Student: The target is an integron gene cassette protein: MPMLIEHIDAIARKKGRDVLFLDFPQRKNKNIFDLFNMDWDSLPIRQQVVAWLDQNQIEWQICGGFADENSMGVGYLGRIYVDVPFDTNDSVYQKLSNYLETPSGKMKFKGVKFCYLPLEMAMKNVHHDEPGFWERWAEDF

The starting minibinder is: DDEEEREIKEDLQNAQEAFEFHKREYKKSKKGSAERQFHFIMAIDLYYEVKDLKLILANYQARKAARQ

Folding the sequences together gives this model.
């Protein structure tokens, strides 16, 4: 069943701020269709992280990458948006960071990446929604 | 010895190579064919995947630099 998944740049534009997301890389020896068909809900490390978010009352949602919402080819790659400001002075951010990272800033868990998208970068992608944008883009191949 | 950075770089290289492959196959494909449409969709998906991996790598490298 195809899913309409909100893309991280649309989330950032709606929130009006830099946004945090988690990636769960599973790309070794897999093509993009293998990833689209993966049962992300069954991935143990993703389940562990989501359970921790729920235990700490941190809201999250599934999210896509930098795709416009009208693209028919965009599939889900297992990423989740985490509803916490990217602010080192925010206590919830500090709790999340302390959970995901060692004191030296490395990821504590194999298979988890802790990422952010600046609002400024999200705003640059709004023109991808214009009719014919991708067709014109492909003409320059 | 940074396994995490190496894994991200490997994923990025693979995505970039796949993107370039689909661009080439698009140009070779007959205009209006199902093959051309397939490569068009794949190129869009991979364009975004390459951008995502570049962001992930940049985030990782910036955080690593900030902790030294």
């Amino acid at each position: 069943m195809p899913m309409l998944i909100e893309h991280i740049d649309a989330i950032a534009r709606k929130k009006g701020r830099d946004v945090l997301f988690l990636d769960f890389p599973q790309r070794k020896n897999k093509n993009i269709f293998d990833l689209f068909n993966m049962d992300w809900d069954s991935l143990p490390i993703r389940q562990q992280v989501v359970a921790w978010l729920d235990q700490n009352q941190i809201e999250w949602q599934i999210c896509g990458g930098f795709a416009d919402e009208n693209s028919m080819g965009v599939g889900y790659l297992g990423r989740i948006y985490v509803d916490v400001p990217f602010d080192t002075n925010d206590s919830v951010y500090q709790k999340l960071s302390n959970y995901l990272e060692t004191p030296s800033g490395k990821m504590k868990f194999k298979g988890v990446k802790f990422c952010y998208l600046p609002l400024e970068m999200a705003m640059k992608n709004v023109h991808h929604d214009e009719p014919g944008f991708w067709e014109r883009w492909a003409e320059d191949f | 010895d940074d396994e995490e950075e190496r894994e991200i770089k490997e994923d990025l290289q693979n995505a970039q190579e796949a993107f370039e492959f689909h661009k080439r196959e698009y140009k070779k494909s007959k205009k209006g064919s199902a093959e051309r449409q397939f490569h068009f969709i794949m190129a869009i998906d991979l364009y975004y995947e390459v951008k995502d991996l570049k962001l992930i790598l940049a985030n990782y490298q910036a955080r690593k630099a900030a902790r030294q």

Tutor: All structures and binding effects here are computed predictions, not measurements.

Student: Is binding impaired by the binder mutation Y26Q?

Tutor: Yes, severely, in the prediction. Y26, on the binder's first helix, rests against target A138 and F141, and with glutamine no reliable complex emerges. That nonpolar patch probably needs the broad ring.

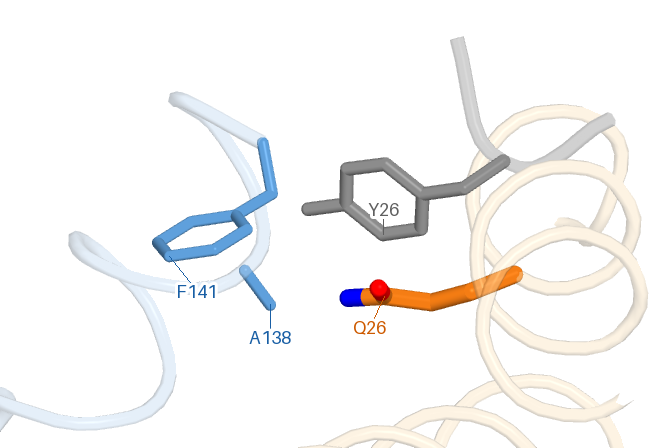
Y26Q by target A138 and F141, with the old side chain gray, the new one orange and target residues blue. The close-ups each come from a single predicted structure, whose polar contacts are dashed; the discussion ignores those that don't recur across predictions.

Student: Is the N59L variant predicted to be the better binder?

Tutor: No, predicted worse. N59, on the second helix, touches target Y116 and hydrogen-bonds to its backbone. Leucine's side chain cannot make that bond, which may be why the variant's placement is uncertain.

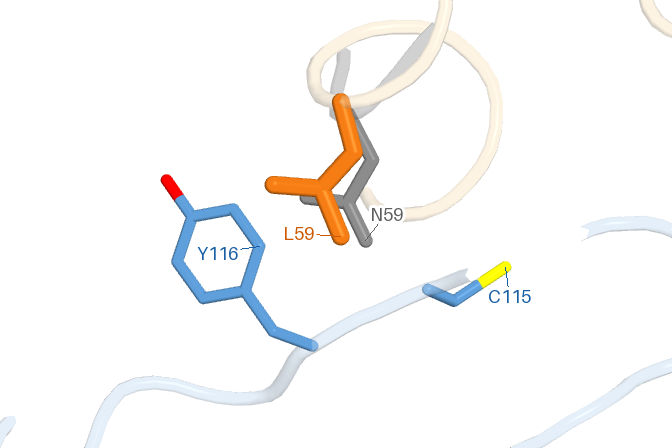
N59L beside target C115 and Y116.

Student: How does E7R+I56Y affect the bound state?

Tutor: It is predicted to be destabilised. Binder E7 only grazes target K110 and K113, while I56 sits against target F21, D23 and C115. Arginine could repel the lysines, or tyrosine could crowd its site, but there is no dependable structure to consult.

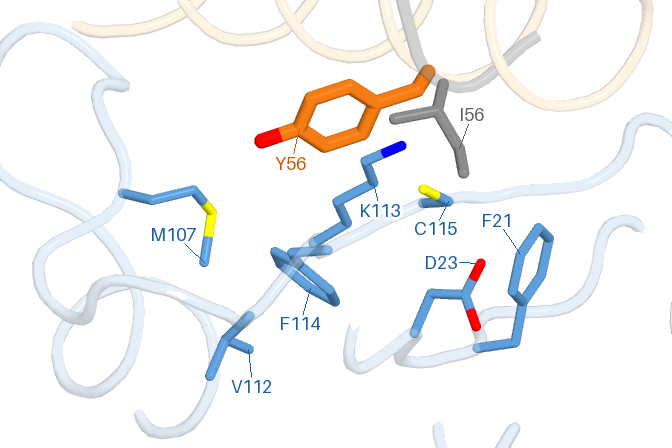
I56Y among target F21, D23, K113 and C115.

Student: Does Y26H+F38E impair binding?

Tutor: Yes, predicted binding weakens. In the parent, Y26 meets target A138 and F141, and F38 meets target F33. Both replacements are more polar, plausibly a poor match for those surfaces, and the variant finds no clear docking position.

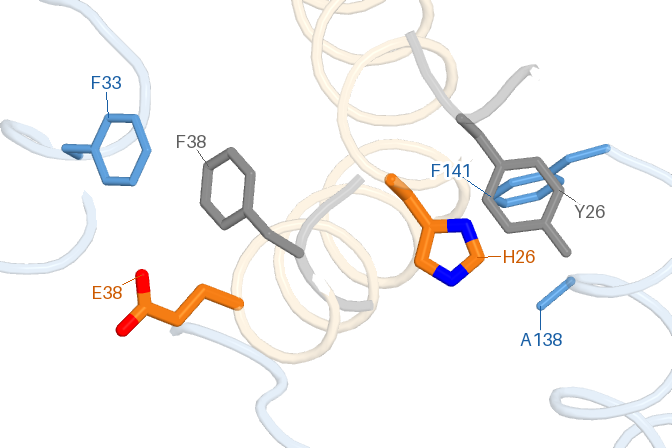
Y26H+F38E with target F33, A138 and F141.

Student: Is E4W+R63F expected to bind better?

Tutor: No, it is expected to bind worse. Binder E4 forms a salt bridge with target K113, and binder R63 with target E101. Aromatic rings can form neither, which may explain why no convincing complex results.

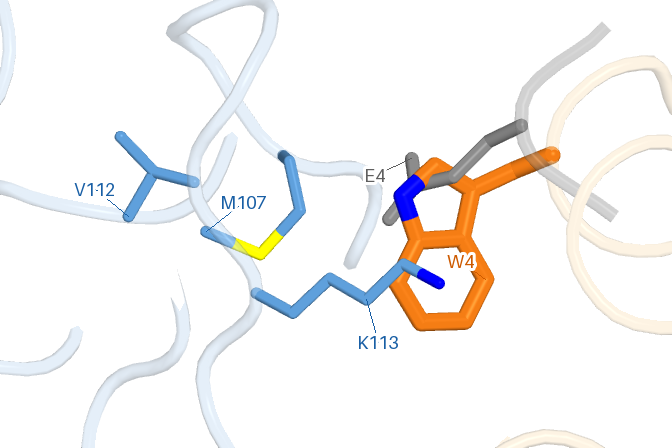
E4W near target M107, V112 and K113.

Student: What does E3D+K23L do to the bound state?

Tutor: It destabilises the modelled complex. On the first helix, E3 pairs with target K110 and K23 lies against target F141. Both replacements are shorter and might not reach, but the new geometry is uncertain and neither can be singled out.

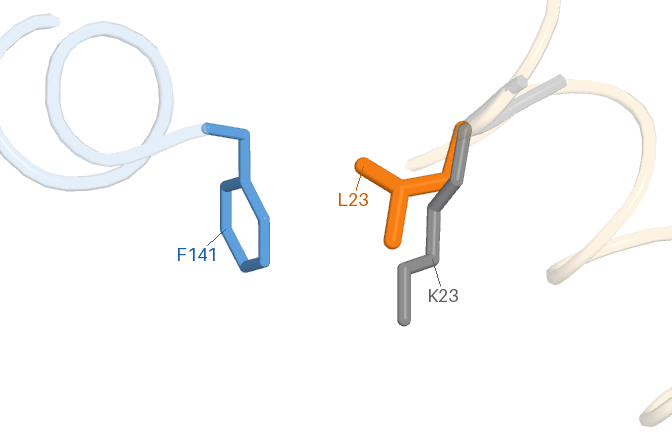
K23L next to target F141.

Student: Is binding impaired by N59T?

Tutor: Not at all; predicted binding is enhanced, and this becomes the parent. T59 gives up the hydrogen bond to the target Y116 backbone but nestles against both C115 and Y116, perhaps helped by its methyl group. Elsewhere, binder E4 and D45 gain bonds to the backbone of target G111 and M72, respectively, while binder Y48 loses its bond to target H128.

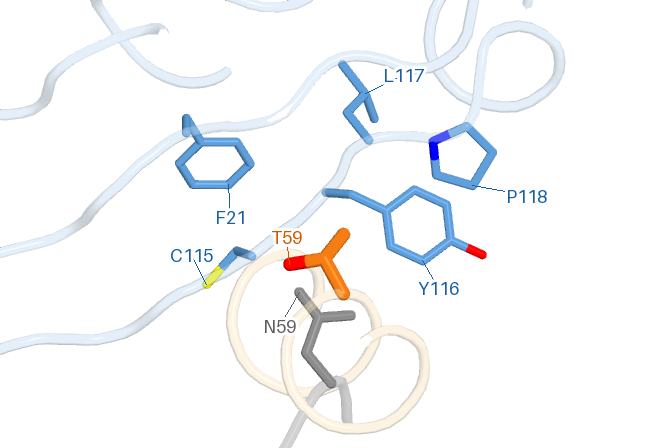
N59T among target F21, C115, Y116 and L117.

Student: Is the I8A variant the better binder?

Tutor: No, predicted far worse. I8, on the first helix, leans on target K113, and with alanine the binder has no settled placement. Isoleucine probably covers the lysine's hydrocarbon stem in a way a methyl group cannot.

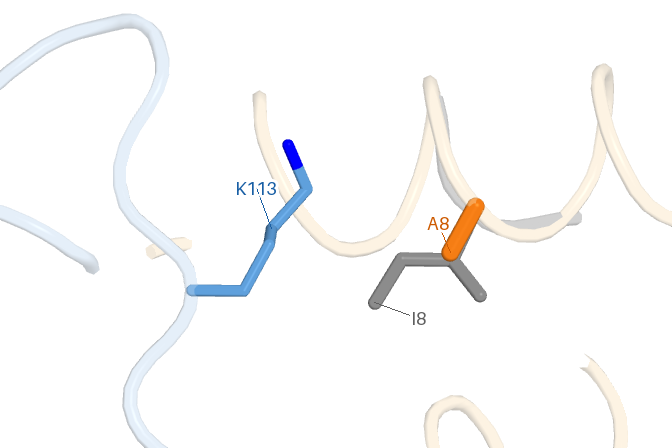
I8A beside target K113.

Student: How would you characterise the impact of E4F?

Tutor: The predicted bound state is greatly destabilised. Binder E4 touches target M107 and K110, bonds to the G111 backbone and pairs with K113. Phenylalanine yields no trustworthy complex. As with the earlier tryptophan, ring bulk seems a poor substitute for a carboxylate.

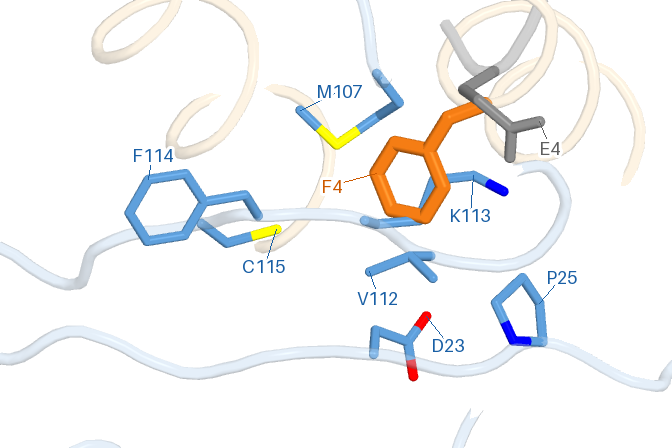
E4F near target M107, V112 and K113.

Student: Does K51S+T59V impair binding?

Tutor: Yes, predicted binding falls sharply. Binder K51 contacts target F66 and hydrogen-bonds to N125, a long reach for serine. Valine keeps the shape of T59 beside target C115 and Y116 but lacks its hydroxyl. Either loss could matter, and the variant's structure is unresolved.

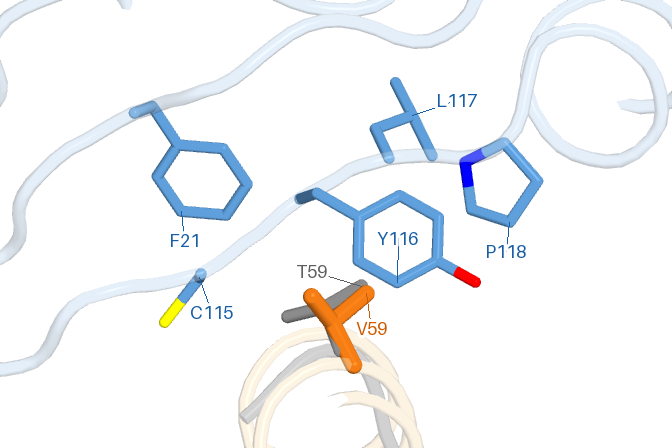
T59V among target F21, C115, Y116 and L117.

Student: Is D45A+T59Q predicted to bind better?

Tutor: Yes, predicted better, and both mutations carry forward. On the second helix, D45 hydrogen-bonds to target S71 and the backbone of M72 and G73, whereas A45 makes a nonpolar contact with target F36. Q59 restores the bond to the target Y116 backbone. The binder also shifts, bringing its F38 and M42 onto target F33 and F36, so neither mutation gets sole credit.

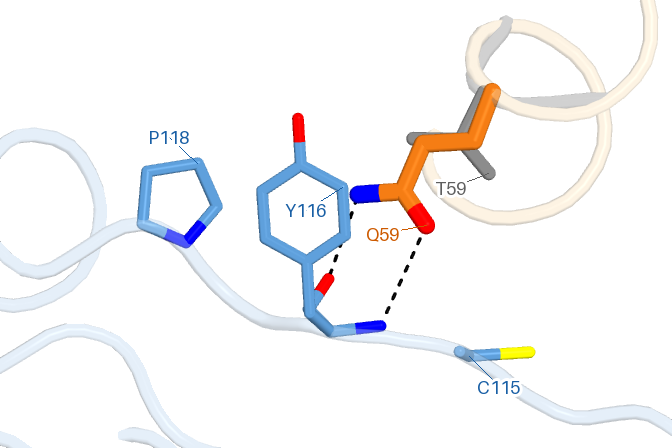
T59Q by target C115, Y116 and P118.

Student: How does the bound state respond to A45P+Y48H?

Tutor: It is computed to be less stable. P45 still touches target F36, though proline tends to strain a helix. Binder Y48 contacts target H7, G65, F66 and W134 and again bonds to H128; histidine reaches just A67 and W134. Strain, lost contact or both could be responsible.

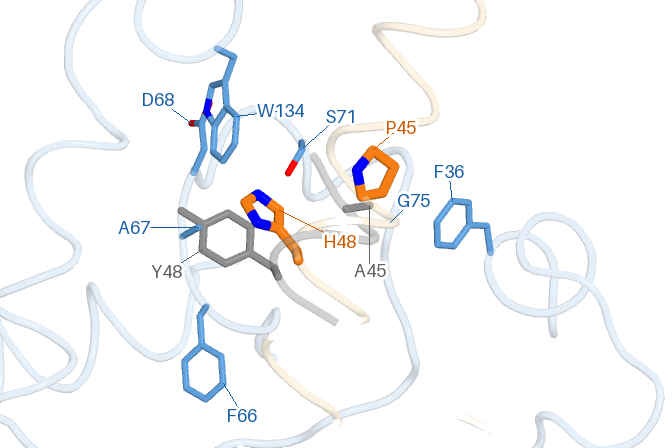
A45P+Y48H with target F36, F66, A67 and W134.

Student: Is binding impaired by E10P+I56Y?

Tutor: Yes, it is predicted to suffer. Binder E10 forms salt bridges with target R27 and K30, while proline holds no lasting contact and may distort the first helix. At binder position 56, tyrosine keeps target C115 but trades F21 and D23 for K113 and F114. Both rounds containing I56Y fare worse, though neither isolates it.

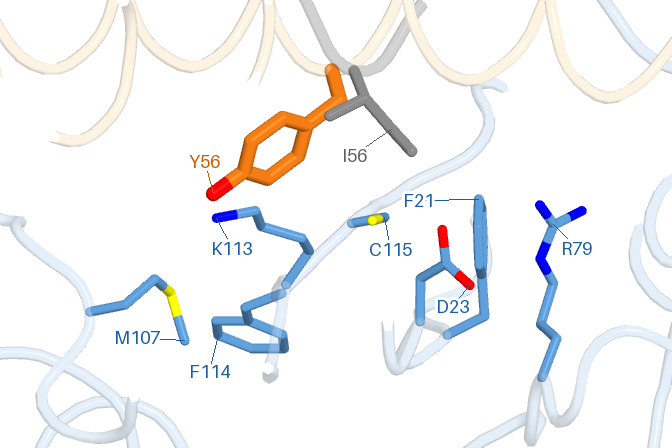
I56Y among target F21, D23, K113, F114 and C115.

Student: Does Q59L make the better binder?

Tutor: No, predicted much worse. Leucine removes the side chain's bond to the target Y116 backbone, and no credible docking remains. Like N59L, this suggests the position prefers a polar residue.

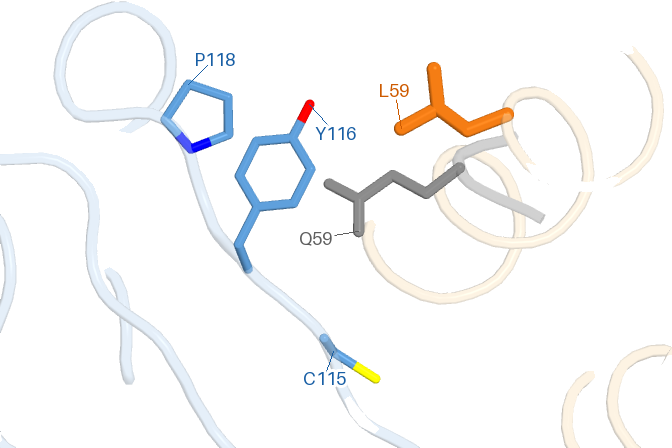
Q59L beside target C115, Y116 and P118.

Student: What is the impact of Y48I+Q59T on the bound state?

Tutor: It is stabilised in the prediction, making this the parent. I48 lacks tyrosine's bond to target H128 but keeps W134 and settles against A67 and E69. T59 retains the bond to the target Y116 backbone. The binder repositions, its E3 regaining target K110 and its E4 target M107. The compact side chains may seat it better, though their contributions cannot be separated.

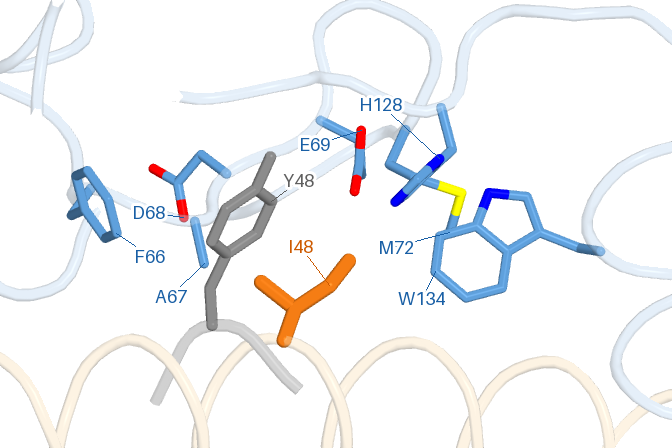
Y48I among target A67, E69, H128 and W134.

Student: Does D11E+L53E impair binding?

Tutor: Yes, the predicted loss is large. Binder D11 forms a salt bridge with target R27, which binder L53 merely brushes. Neither glutamate holds a stable contact, and binder E4 loses its bond to target G111. The bridge may depend on aspartate's length, or position 53 may tolerate charge poorly.

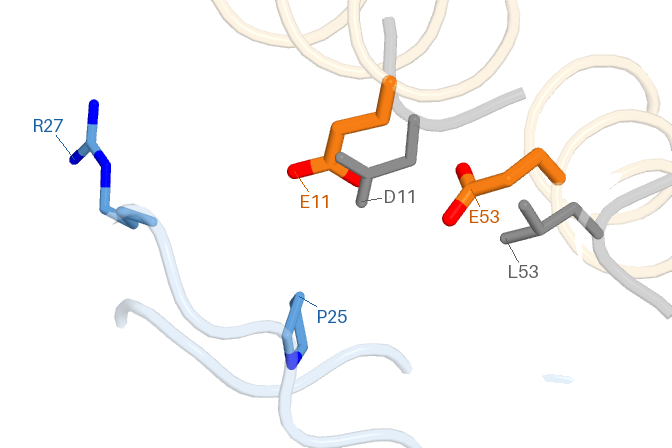
D11E+L53E near target P25 and R27.

Student: Is E7R+L55K predicted to be the better binder?

Tutor: No, predicted far worse. In this parent, E7 pairs with target K113, and L55 tucks among target F21, F66, L117 and M121. The mutations would put like charges together and a charge into a hydrophobic pocket. Either might explain the lack of a well-defined complex.

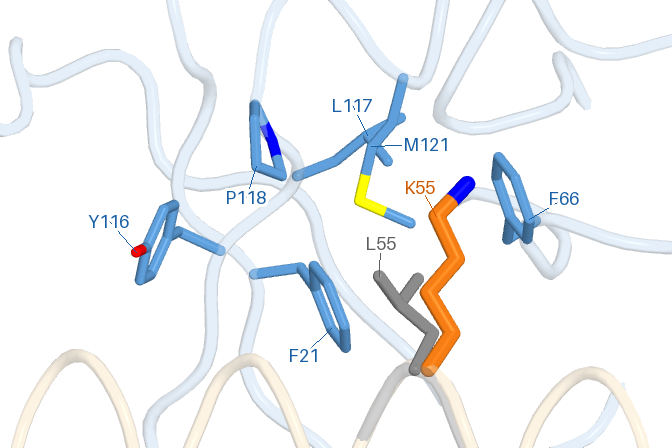
L55K among target F21, F66, L117 and M121.

Student: How would you characterise the impact of R63M?

Tutor: The modelled bound state is strongly destabilised. R63, late in the second helix, pairs with target E101, bonds to the backbone of G105 and F114, and lies against F86 and Y116. Methionine only skims E101, suggesting that arginine's charged, hydrogen-bonding tip holds this network together.

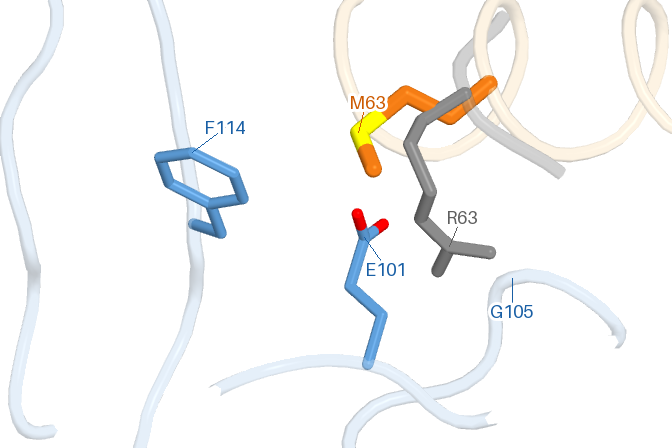
R63M with target E101, G105 and F114.

Student: Which design comes out best overall?

Tutor: The one carrying D45A+Y48I+N59T, predicted to bind far better than the start: DDEEEREIKEDLQNAQEAFEFHKREYKKSKKGSAERQFHFIMAIALYIEVKDLKLILATYQARKAARQ

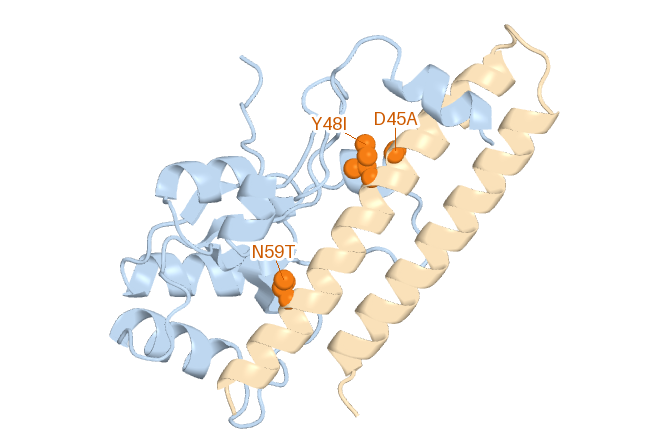
The final complex, with the target pale blue, the binder pale orange and side chains differing from the start as orange spheres.

Student: So what does this target want from a binder?

Tutor: The predictions favor a nonpolar core flanked by matched charges. On the binder, that means an aromatic ring at 26 for target F141, a sizeable aliphatic group at 8 and an acid at 4 for target K113, and arginine at 63 for target E101. Position 59 does best with a polar residue, such as threonine, beside target Y116.

Paired mutations give less certain support for alanine at 45, isoleucine at 48 and 56, leucine at 55, glutamate at 7 and aspartate at 11. The predictions argue against leucine at 59, aromatics at 4 and trimming the side chains at 8 or 26, and more tentatively against prolines within the helices or charges facing nonpolar patches.